The surface covered by this nanobody is largely helical, with aromatic and aliphatic side chains set among charged and polar ones. It belongs to a lysozyme inhibitor LprI-like N-terminal domain-containing protein from Hydrogenophaga. All structures and binding effects described here are computed, and none has been tested by experiment.

Target sequence: MRRLAALLCLSLVVTASAAQAPDDLPKDCAKAETQRQLTACAYRDFEHAQAAYAAVFRDLAAGLDTARRTLLRTAQKDWLEYRTSTCEFEASAVRGGSAEPMVRLQCQTRVTRERTNELRRQLNCPEGDLSCLRPVRP

Starting nanobody: QVQLQESGGGLVQPGGSLRLSCAASGTLNKYGPIGWYRQAPGKERELVASIISLDSILYAESVEGRFTISRDNVKNTLYLQMNSLKPEDTAMYYCRDLNTESWGQGTQVTVSS

Predicted complex (target, then binder):
């Protein structure tokens, strides 16, 4: 006796196309829950901090003569080495753990934002301030 | 200025493989972050894979298990091995060195049947 296999013509294969979305970062990082999500959010924060730093550095350098621009670039090189060493030191507390990349990125973000503020003070230096490295423009 | 040059893109069928290369005119950042981004038409650039530090790699969830990032410090080159390609992977692919804010000009990957 052949079993009547009912033809399930009504298998709604709901495509899981939402799983194909390219956004691997949560829209709201305050809602990040897994270590992977937290690390991805730390990466985004560093990207934004690095972009802000690069913009301020570029604008400051463009307003300097060649000699002062060379001094600024030397300071940048030394600062990048400092950021690397400092954040390696801070991340060493969690070396070998799943949080190490996040801690390193958070450190790099903090150090980069502090440096950006230092450069921004030079860029926005008020007229008549003798500590300005960039000429005041009329 | 470090200049970055991507290569290895092309047209491939679903399920196929490609290997992207990013050659640098200067020394690539050996500590990271350095990685691959992609931009599909009408979308923002998104992270695909990044070497965050010496022992740490971040992959986009959509590519994990299919893509592998690696680097060759002797050749000064970053790689992206892309396996099991899907139509959703169609995009312009860029390499980026975050420390110098350098971008390459991009290489097109098109996955269609």
């Amino acid at each position: 006796m052949r079993r009547l296999a009912a033809l399930l013509c009504l298998s709604l294969v709901v495509t899981a196309s939402a799983a194909q979305a390219p956004d691997d970062l949560p829209k709201d990082c305050a809602k990040a829950e897994t270590q992977r999500q937290l690390t991805a959010c730390a990466y985004r924060d560093f990207e934004h901090a690095q972009a802000a730093y690069a913009a301020v550095f570029r604008d400051l350098a463009a307003g300097l003569d060649t000699a002062r621009r060379t001094l600024l670039r030397t300071a940048q090189k030394d600062w990048l080495e400092y950021r690397t060493s400092t954040c390696e030191f801070e991340a060493s507390a969690v070396r070998g753990g799943s949080a190490e990349p996040m801690v390193r990125l958070q450190c790099q973000t903090r150090v980069t934002r502090e440096r950006t503020n230092e450069l921004r003070r030079q860029l926005n230096c008020p007229e008549g301030d003798l500590s300005c490295l960039r000429p005041v423009r009329p | 200025q470090v200049q970055l040059q991507e290569s290895g893109g092309g047209l491939v069928q679903p399920g196929g493989s490609l290997r992207l290369s990013c050659a640098a005119s200067g020394t690539l950042n050996k500590y990271g972050p350095i990685g691959w981004y992609r931009q599909a038409p009408g979308k923002e650039r998104e992270l695909v894979a990044s070497i965050i530090s010496l022992d740490s790699i971040l992959y986009a969830e959509s590519v994990e298990g299919r893509f592998t990032i690696s680097r060759d410090n002797v050749k000064n080159t970053l790689y992206l091995q892309m396996n099991s390609l899907k139509p959703e992977d169609t995009a312009m692919y860029y390499c980026r060195d975050l420390n110098t804010e350098s971008w390459g000009q991009g290489t097109q990957v098109t996955v269609s049947s």

Residues are numbered sequentially along each chain, without an antibody numbering scheme. In the starting model, the binder's Pro33 in CDR1, Ile52 and Leu58 in CDR2, and framework Leu47 gather around target Tyr43. In CDR3, Leu98 lies against target Phe46 and Glu47, while Arg96 forms a salt bridge with that glutamate. This nanobody is the first working design.

## Candidate 1: N29S/L54G

With N29S in CDR1 and L54G in CDR2, the nanobody is predicted to bind more tightly. Neither position makes a lasting target contact, before or after. The pose shifts, bringing binder Ser56 against target Arg104, while binder Tyr31 leaves target Thr84 and binder Tyr37 loses its hydrogen bond to target Tyr43. The smaller residues may let the loops settle differently, but the contacts do not establish a cause. This candidate becomes the working design.

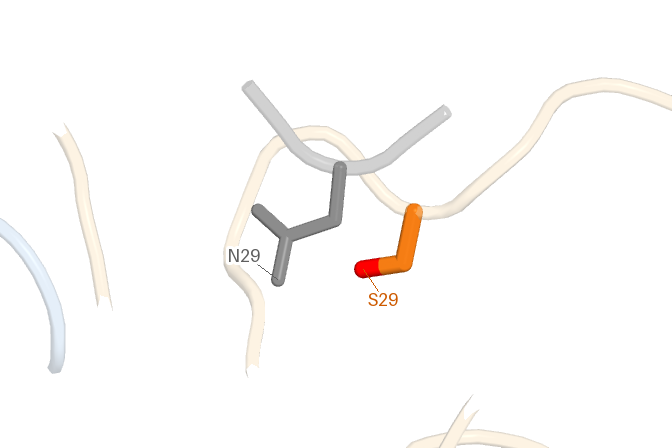
N29S, with no target residue close enough to draw; close-ups show old side chains in gray, new ones in orange and target residues in blue. Dashes in these pictures mark polar contacts in a single prediction; the description keeps to bonds found in a majority of the models.

## Candidate 2: Y31F/L58R

The pair Y31F/L58R is predicted to bind far more weakly, and no reliable complex emerges. In the working design, binder Tyr31 contacts target Leu80 and hydrogen-bonds to Glu81, while binder Leu58 rests against target Thr39 and Tyr43. Phenylalanine lacks the tyrosine hydroxyl, and arginine brings a long, charged side chain to a position that had made nonpolar contacts. Either could be costly, and neither is kept.

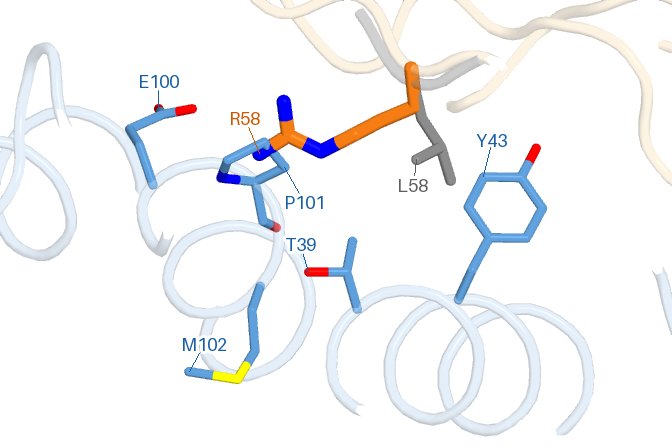
L58R overlaid on the earlier pose, near target Thr39, Tyr43 and Pro101.

## Candidate 3: Y31N/E101D

Combining Y31N with E101D in CDR3 leaves predicted binding about the same. The pose shifts, and binder Asn31 only grazes target Thr84 and its neighbors, giving up the tyrosine's contacts with Leu80 and Glu81. Binder Asp101 lies against target Gln50, whereas the longer glutamate reached Ala54. Binder Tyr37 regains its hydrogen bond to target Tyr43, so gains and losses may offset each other. The working design stands.

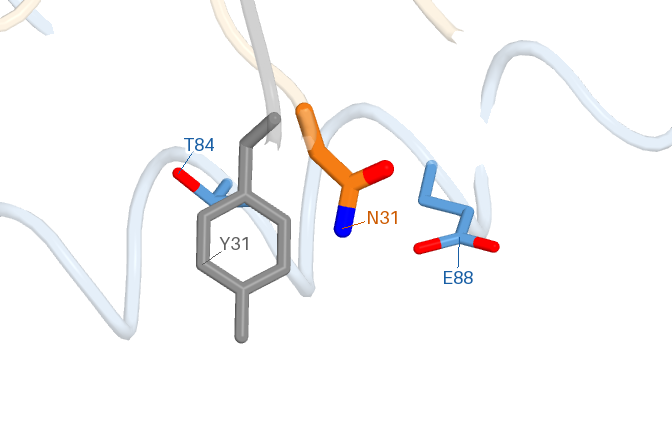
Y31N near target Thr84 and Glu88, with the old binder overlaid on the new pose.

## Candidate 4: Y31N/I34V

Predicted binding is again essentially unchanged with Y31N/I34V, both in CDR1. Binder Asn31 contacts target Thr84, and position 34 has no persistent target contact as either residue. In the shifted pose, binder Ile52 and Ser56 leave target Arg104, but binder Ser53 hydrogen-bonds to it. These two candidates suggest that position 31 can do without an aromatic ring, although neither is adopted.

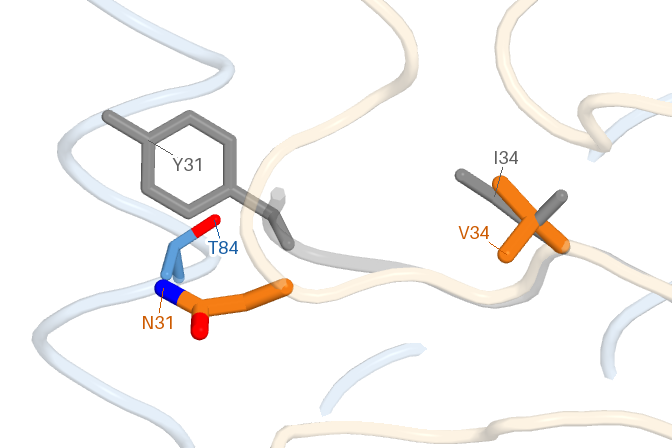
Y31N/I34V with target Thr84, the old binder overlaid on the new pose.

## Candidate 5: G32F/I52W

G32F/I52W is predicted to bind much more weakly, with no dependable pose. Binder Gly32 had made a backbone hydrogen bond to target Arg83, and binder Ile52 had fitted among target Tyr43, Pro101, Arg104 and Leu105. Both replacements add large rings close to the target, so crowding is a plausible explanation. Phenylalanine also restricts a backbone that glycine left flexible. The pair is dropped.

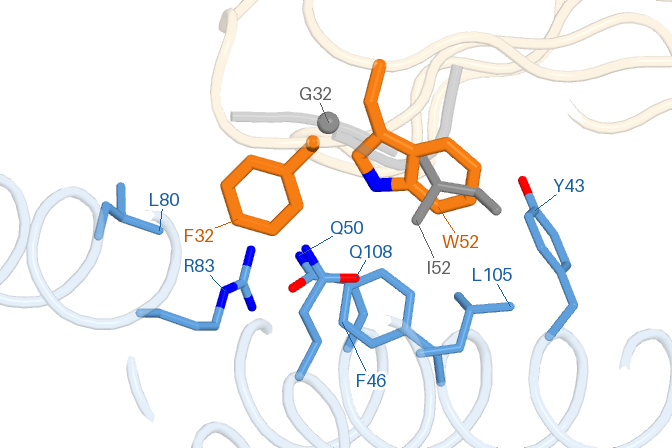
G32F/I52W among target residues including Tyr43, Phe46, Arg83 and Leu105.

## Candidate 6: Y31W/E101Y

The candidate carrying Y31W/E101Y is predicted to bind more weakly. Binder Trp31 retains contact with target Leu80 and a hydrogen bond to Glu81, and also reaches Thr84. Binder Tyr101 touches target Ala54, as glutamate did. Elsewhere, binder Ile52 loses target Pro101 and Arg104, suggesting that the larger rings are accommodated at some expense to CDR2. The working design is retained.

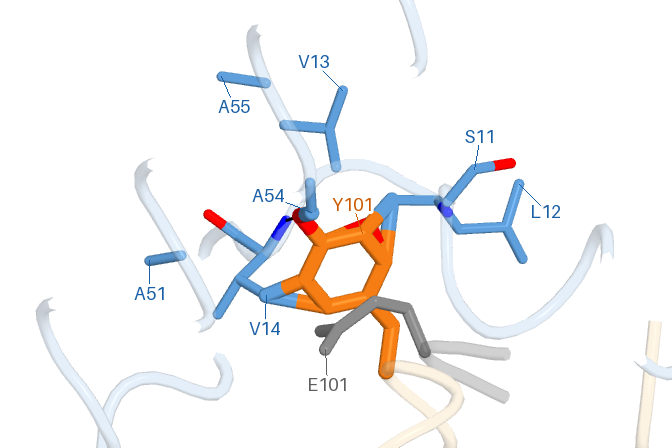
E101Y near target Ala51, Ala54 and Ala55.

## Candidate 7: Y31N/P33A

Tighter binding is predicted for Y31N/P33A. Binder Asn31 touches target Leu80 and hydrogen-bonds to Thr84, a natural partner for its amide. Binder Ala33 keeps proline's contact with target Tyr43 but not with Phe46. In CDR2, Ser53 and Ser56 gain hydrogen bonds to target Gln108 and Arg104, respectively.

Because Y31N brought no gain in its earlier pairings, P33A probably matters here, perhaps by releasing the backbone constraint of proline. Its effect alone is unknown. Both replacements enter the working design.

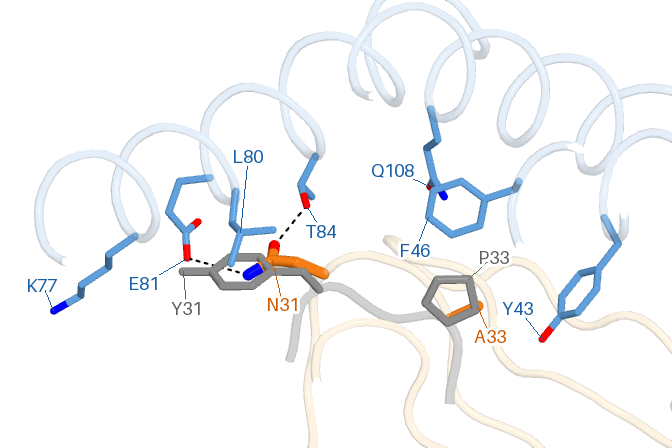
Y31N/P33A with target Tyr43, Phe46, Leu80 and Thr84.

## Candidate 8: L58V/L98F

L58V in CDR2 together with L98F in CDR3 gives much weaker predicted binding. Binder Val58 still meets target Thr39 and Tyr43, and binder Phe98 extends leucine's contacts with target Phe46 and Glu47 to Tyr43 and Gln50. Farther away, binder Tyr59 and Glu61 lose backbone hydrogen bonds to target Arg36 and Asp24, respectively. Extra local contact may therefore come at the expense of the fit at the interface's edge. Both leucines stay.

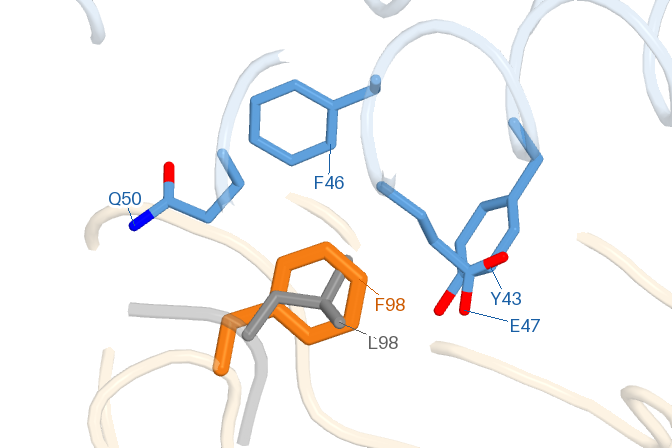
L98F beside target Tyr43, Phe46, Glu47 and Gln50.

## Candidate 9: G32D/L98M

With G32D/L98M, binding is predicted to be weaker. Binder Gly32, whose backbone now hydrogen-bonds to target Gln108 in the working design, gives way to an aspartate that merely brushes target Leu80. Binder Met98 spreads across the same target residues as Phe98 did, and binder Tyr59 again loses its bond to target Arg36. That recurrence suggests that changing Leu98 disturbs the seating, though the loss of glycine could also explain the outcome. Neither replacement is carried forward.

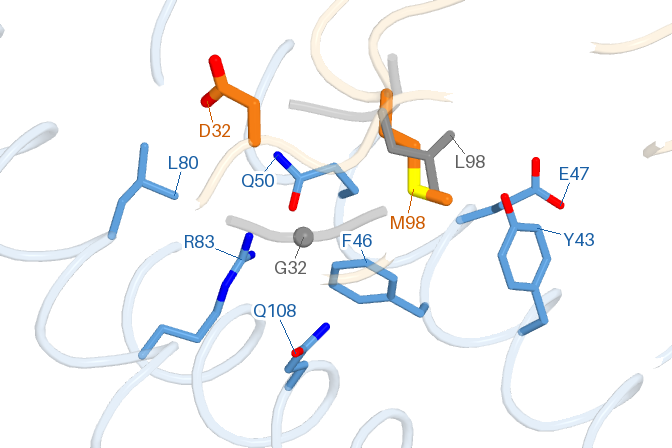
G32D/L98M near target Phe46, Gln50, Leu80 and Gln108.

## Candidate 10: A33I/I52L

The nanobody bearing A33I/I52L is predicted to bind far more weakly. Binder Ile33 reaches target Phe46 as well as Tyr43, but binder Leu52 keeps only Tyr43, losing Arg104 and Leu105. The hydrogen bonds from binder Asn31 to target Thr84 and from binder Ser56 to target Arg104 also disappear. Leucine matches isoleucine in size but branches farther from the backbone, so shape may matter at 52, and added bulk at 33 may contribute. The working design is unchanged.

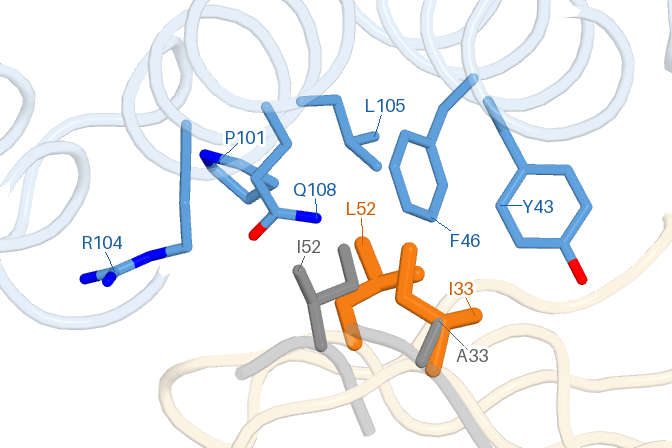
A33I/I52L among target Tyr43, Phe46, Arg104 and Leu105.

## Candidate 11: S50Q/L58D

Two CDR2 replacements, S50Q/L58D, yield much weaker predicted binding. Binder Ser50 had hydrogen-bonded to target Tyr43, with binder Leu58 against the same residue. The candidate adopts a different pose, in which binder Gln50 skims target Leu80 and binder Asp58 forms a salt bridge with target Arg73. A longer side chain at 50 and a charge at 58 probably spoil the fit around the tyrosine, and the new salt bridge does not compensate. The pair is discarded.

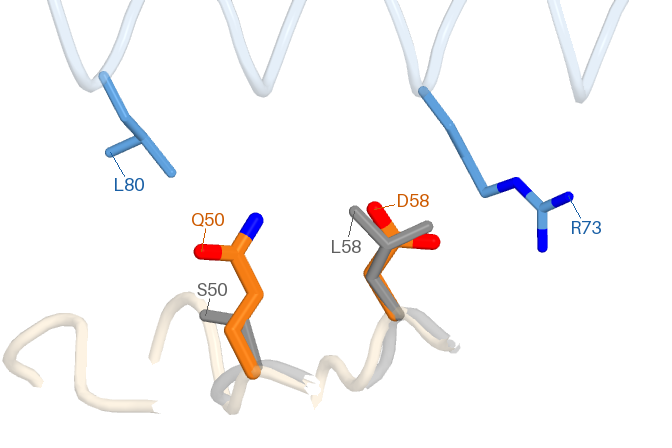
S50Q/L58D with target Arg73 and Leu80, the old binder overlaid on the new pose.

## Candidate 12: N31Y/R96Y

Binding is predicted to be far weaker for N31Y/R96Y, whose placement on the target is uncertain. Binder Asn31 had contacted target Leu80 and Thr84, and binder Arg96 had formed the salt bridge with target Glu47. Tyrosine at 31 was compatible with earlier designs, so suspicion falls mainly on position 96, where a neutral ring cannot supply the complementary charge. Neither replacement is kept.

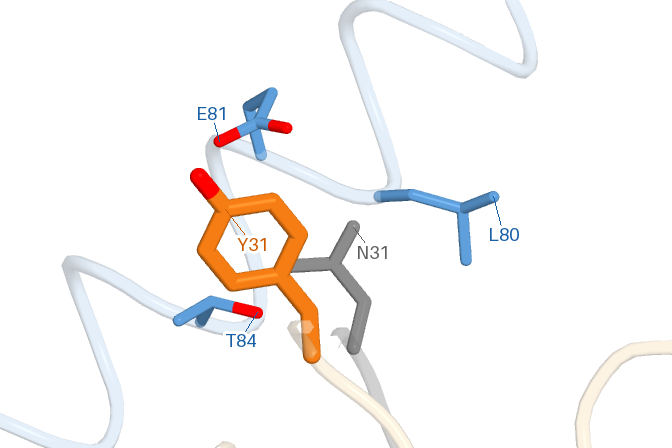
N31Y overlaid on the earlier pose, beside target Leu80, Glu81 and Thr84.

## Candidate 13: I34V/E101D

I34V/E101D is predicted to bind more tightly. Binder Val34 makes no sustained target contact, and shortening the acidic side chain at binder position 101 moves its contact from target Ala54 to Ala51. Elsewhere, binder Ile52 gains a backbone hydrogen bond to target Gln108 and binder Glu61 a salt bridge with target Arg36, although binder Ala33 leaves target Tyr43.

The benefit appears to be indirect. Each replacement appeared earlier in a candidate with no predicted gain, so it may depend on their combination or on Ala33. This candidate becomes the working design.

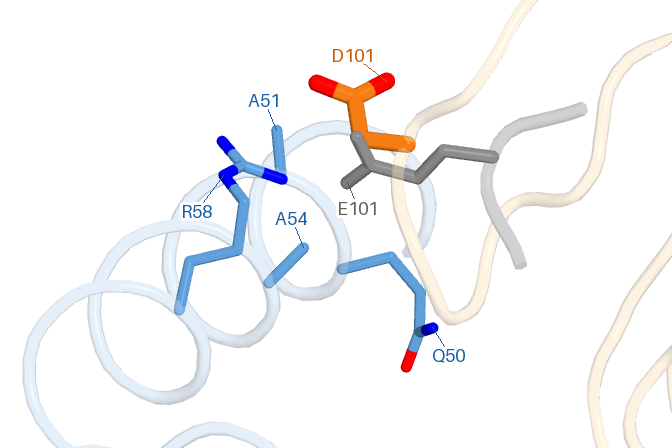
E101D near target Gln50, Ala51, Ala54 and Arg58.

## Candidate 14: S56P/N99D

For S56P in CDR2 and N99D in CDR3, the prediction is much weaker binding, without a trustworthy pose. Binder Ser56 had rested against target Arg104, while binder Asn99 had only lightly contacted the surface around target Gln50 and Leu80. Proline may distort CDR2, and aspartate may place a charge where it is poorly compensated. The two effects cannot be separated, and the working design stands.

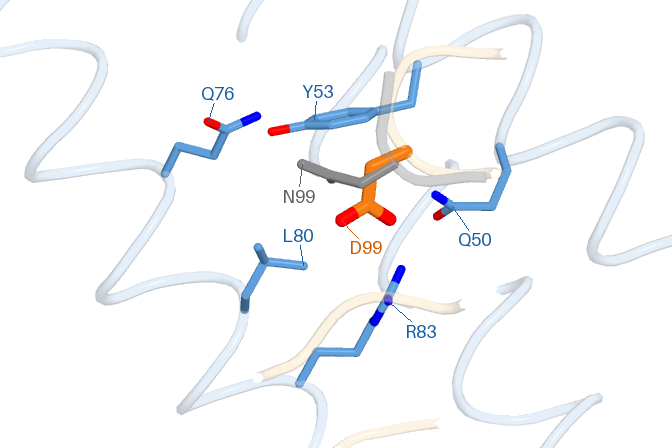
N99D overlaid on the earlier pose, near target Gln50, Tyr53, Leu80 and Arg83.

## Candidate 15: Y59N/D101S

The Y59N/D101S candidate is predicted to bind far more weakly, and its complex cannot be modeled with confidence. Binder Tyr59, in CDR2, had made a backbone hydrogen bond to target Arg36, and binder Asp101 had touched target Ala51. Asparagine has the same backbone groups, so any harm at 59 may come from losing the ring's support for the local structure. Serine also removes a charge from CDR3. Both are set aside.

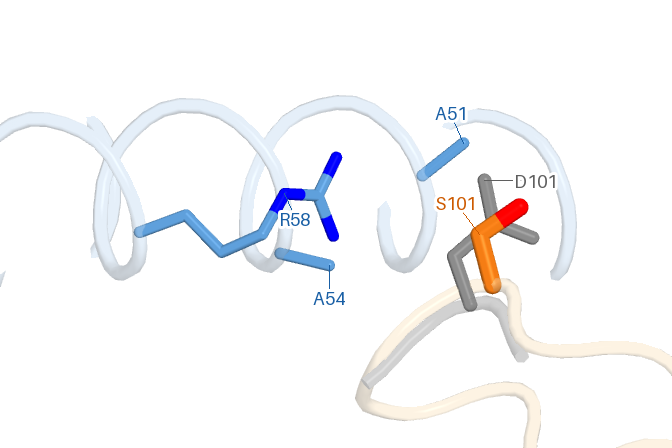
D101S overlaid on the earlier pose, with target Ala51, Ala54 and Arg58.

## Candidate 16: S29A/Y59N

Much weaker binding is also predicted for S29A/Y59N. Binder Ala29 gives up only a glancing contact with target Leu80. Binder Asn59 loses the backbone bond to target Arg36, and binder Glu64 loses its salt bridge to the same arginine. Since Y59N is common to this candidate and the last, it is the likelier cause, perhaps because tyrosine positions the segment facing Arg36. The working design keeps Ser29 and Tyr59.

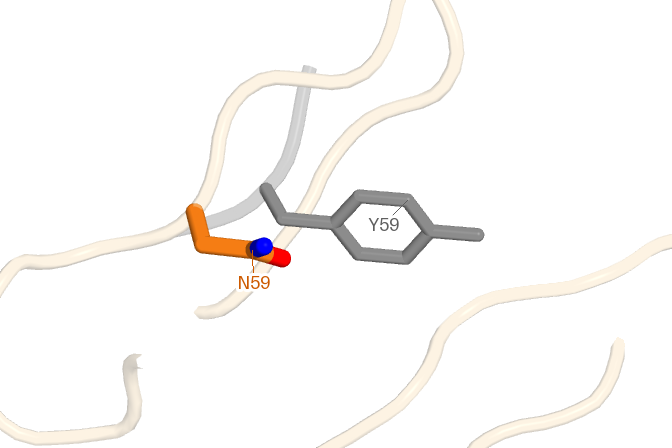
Y59N, with no target residue close enough to draw.

## Candidate 17: N31L/L98Y

N31L/L98Y is predicted to bind much more weakly and yields no convincing pose. Binder Asn31 had contacted target Leu80 and Glu81, where leucine offers no side-chain hydrogen bonding. Binder Leu98 had fitted against target Phe46, Glu47 and Gln50, making a backbone hydrogen bond to the last. Taken with the phenylalanine and methionine variants, this suggests that the site suits leucine's compact shape, although each had a second replacement. The pair is not adopted.

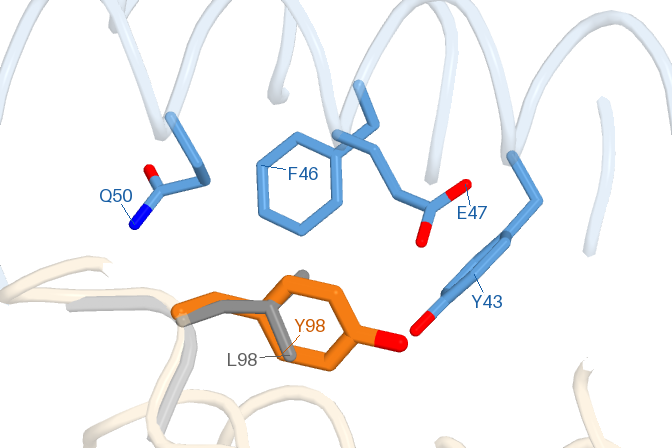
L98Y overlaid on the earlier pose, beside target Tyr43, Phe46, Glu47 and Gln50.

## Candidate 18: I52L/N99Q

With I52L/N99Q, the nanobody is predicted to bind far more weakly. Binder Gln99 gains a backbone hydrogen bond to target Gln50, but the pose shifts. Binder Leu52 touches target Tyr43, Pro101 and Leu105 while losing Arg104 and the backbone bond to Gln108, and binder Glu61 loses its salt bridge with target Arg36. Both I52L candidates lose the contact between position 52 and Arg104, supporting the inference that isoleucine's branching fits better. The working design is retained.

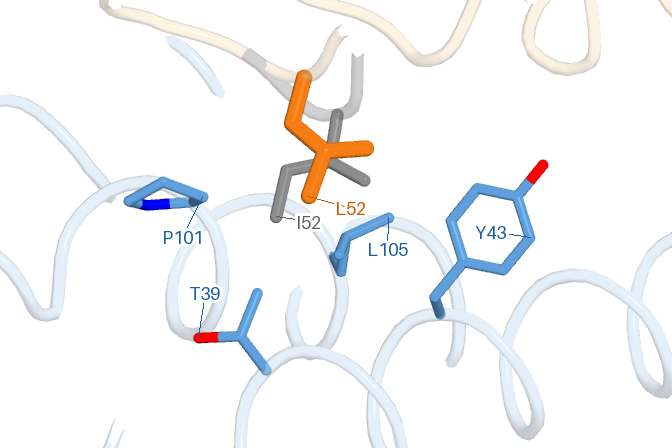
I52L with target Thr39, Tyr43, Pro101 and Leu105, the old binder overlaid on the new pose.

## The resulting design

The best design overall is candidate 13, carrying N29S/Y31N/P33A/I34V/L54G/E101D. It is predicted to bind far more tightly than the starting nanobody, and its interface is modeled with confidence.

Final sequence: QVQLQESGGGLVQPGGSLRLSCAASGTLSKNGAVGWYRQAPGKERELVASIISGDSILYAESVEGRFTISRDNVKNTLYLQMNSLKPEDTAMYYCRDLNTDSWGQGTQVTVSS

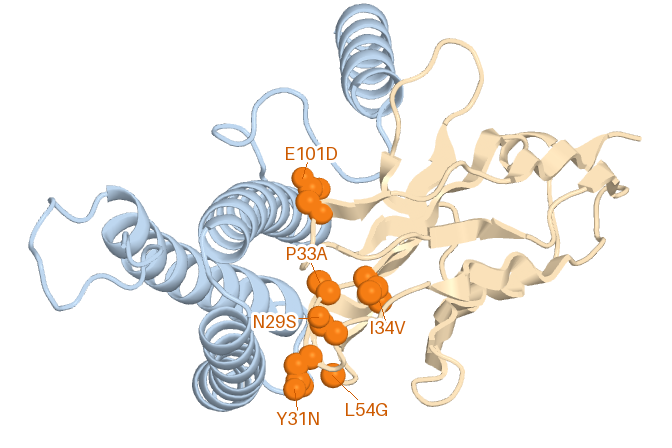
The final complex, with the target in pale blue, the binder in pale orange and side chains that differ from the start as orange spheres.

## What the target asks of a binder

The predictions favor a close fit around target Tyr43, with hydrogen bonds from binder Tyr37 and Ser50 and nonpolar contacts from binder Leu47, Ile52 and Leu58. Isoleucine at 52 also reaches target Arg104 and Leu105, and leucine at 98 suits target Phe46, Glu47 and Gln50. Charge pairing completes the interface: binder Arg96 meets target Glu47, while binder Glu61 and Glu64 meet target Arg36, apparently supported by binder Tyr59.

Around this core, the models favor modest side chains in the binder's loops: Ser29, Asn31, Gly32, Ala33, Val34, Gly54 and Asp101. Every retained replacement makes a residue smaller, although all were made in pairs. The predictions argue against added bulk at binder positions 32, 33 and 50, charge at 58, proline at 56, and replacing Ile52, Tyr59, Arg96 or Leu98, even with a close relative. New contacts at a replaced residue are a poor guide when the rest of the interface loosens to accommodate them.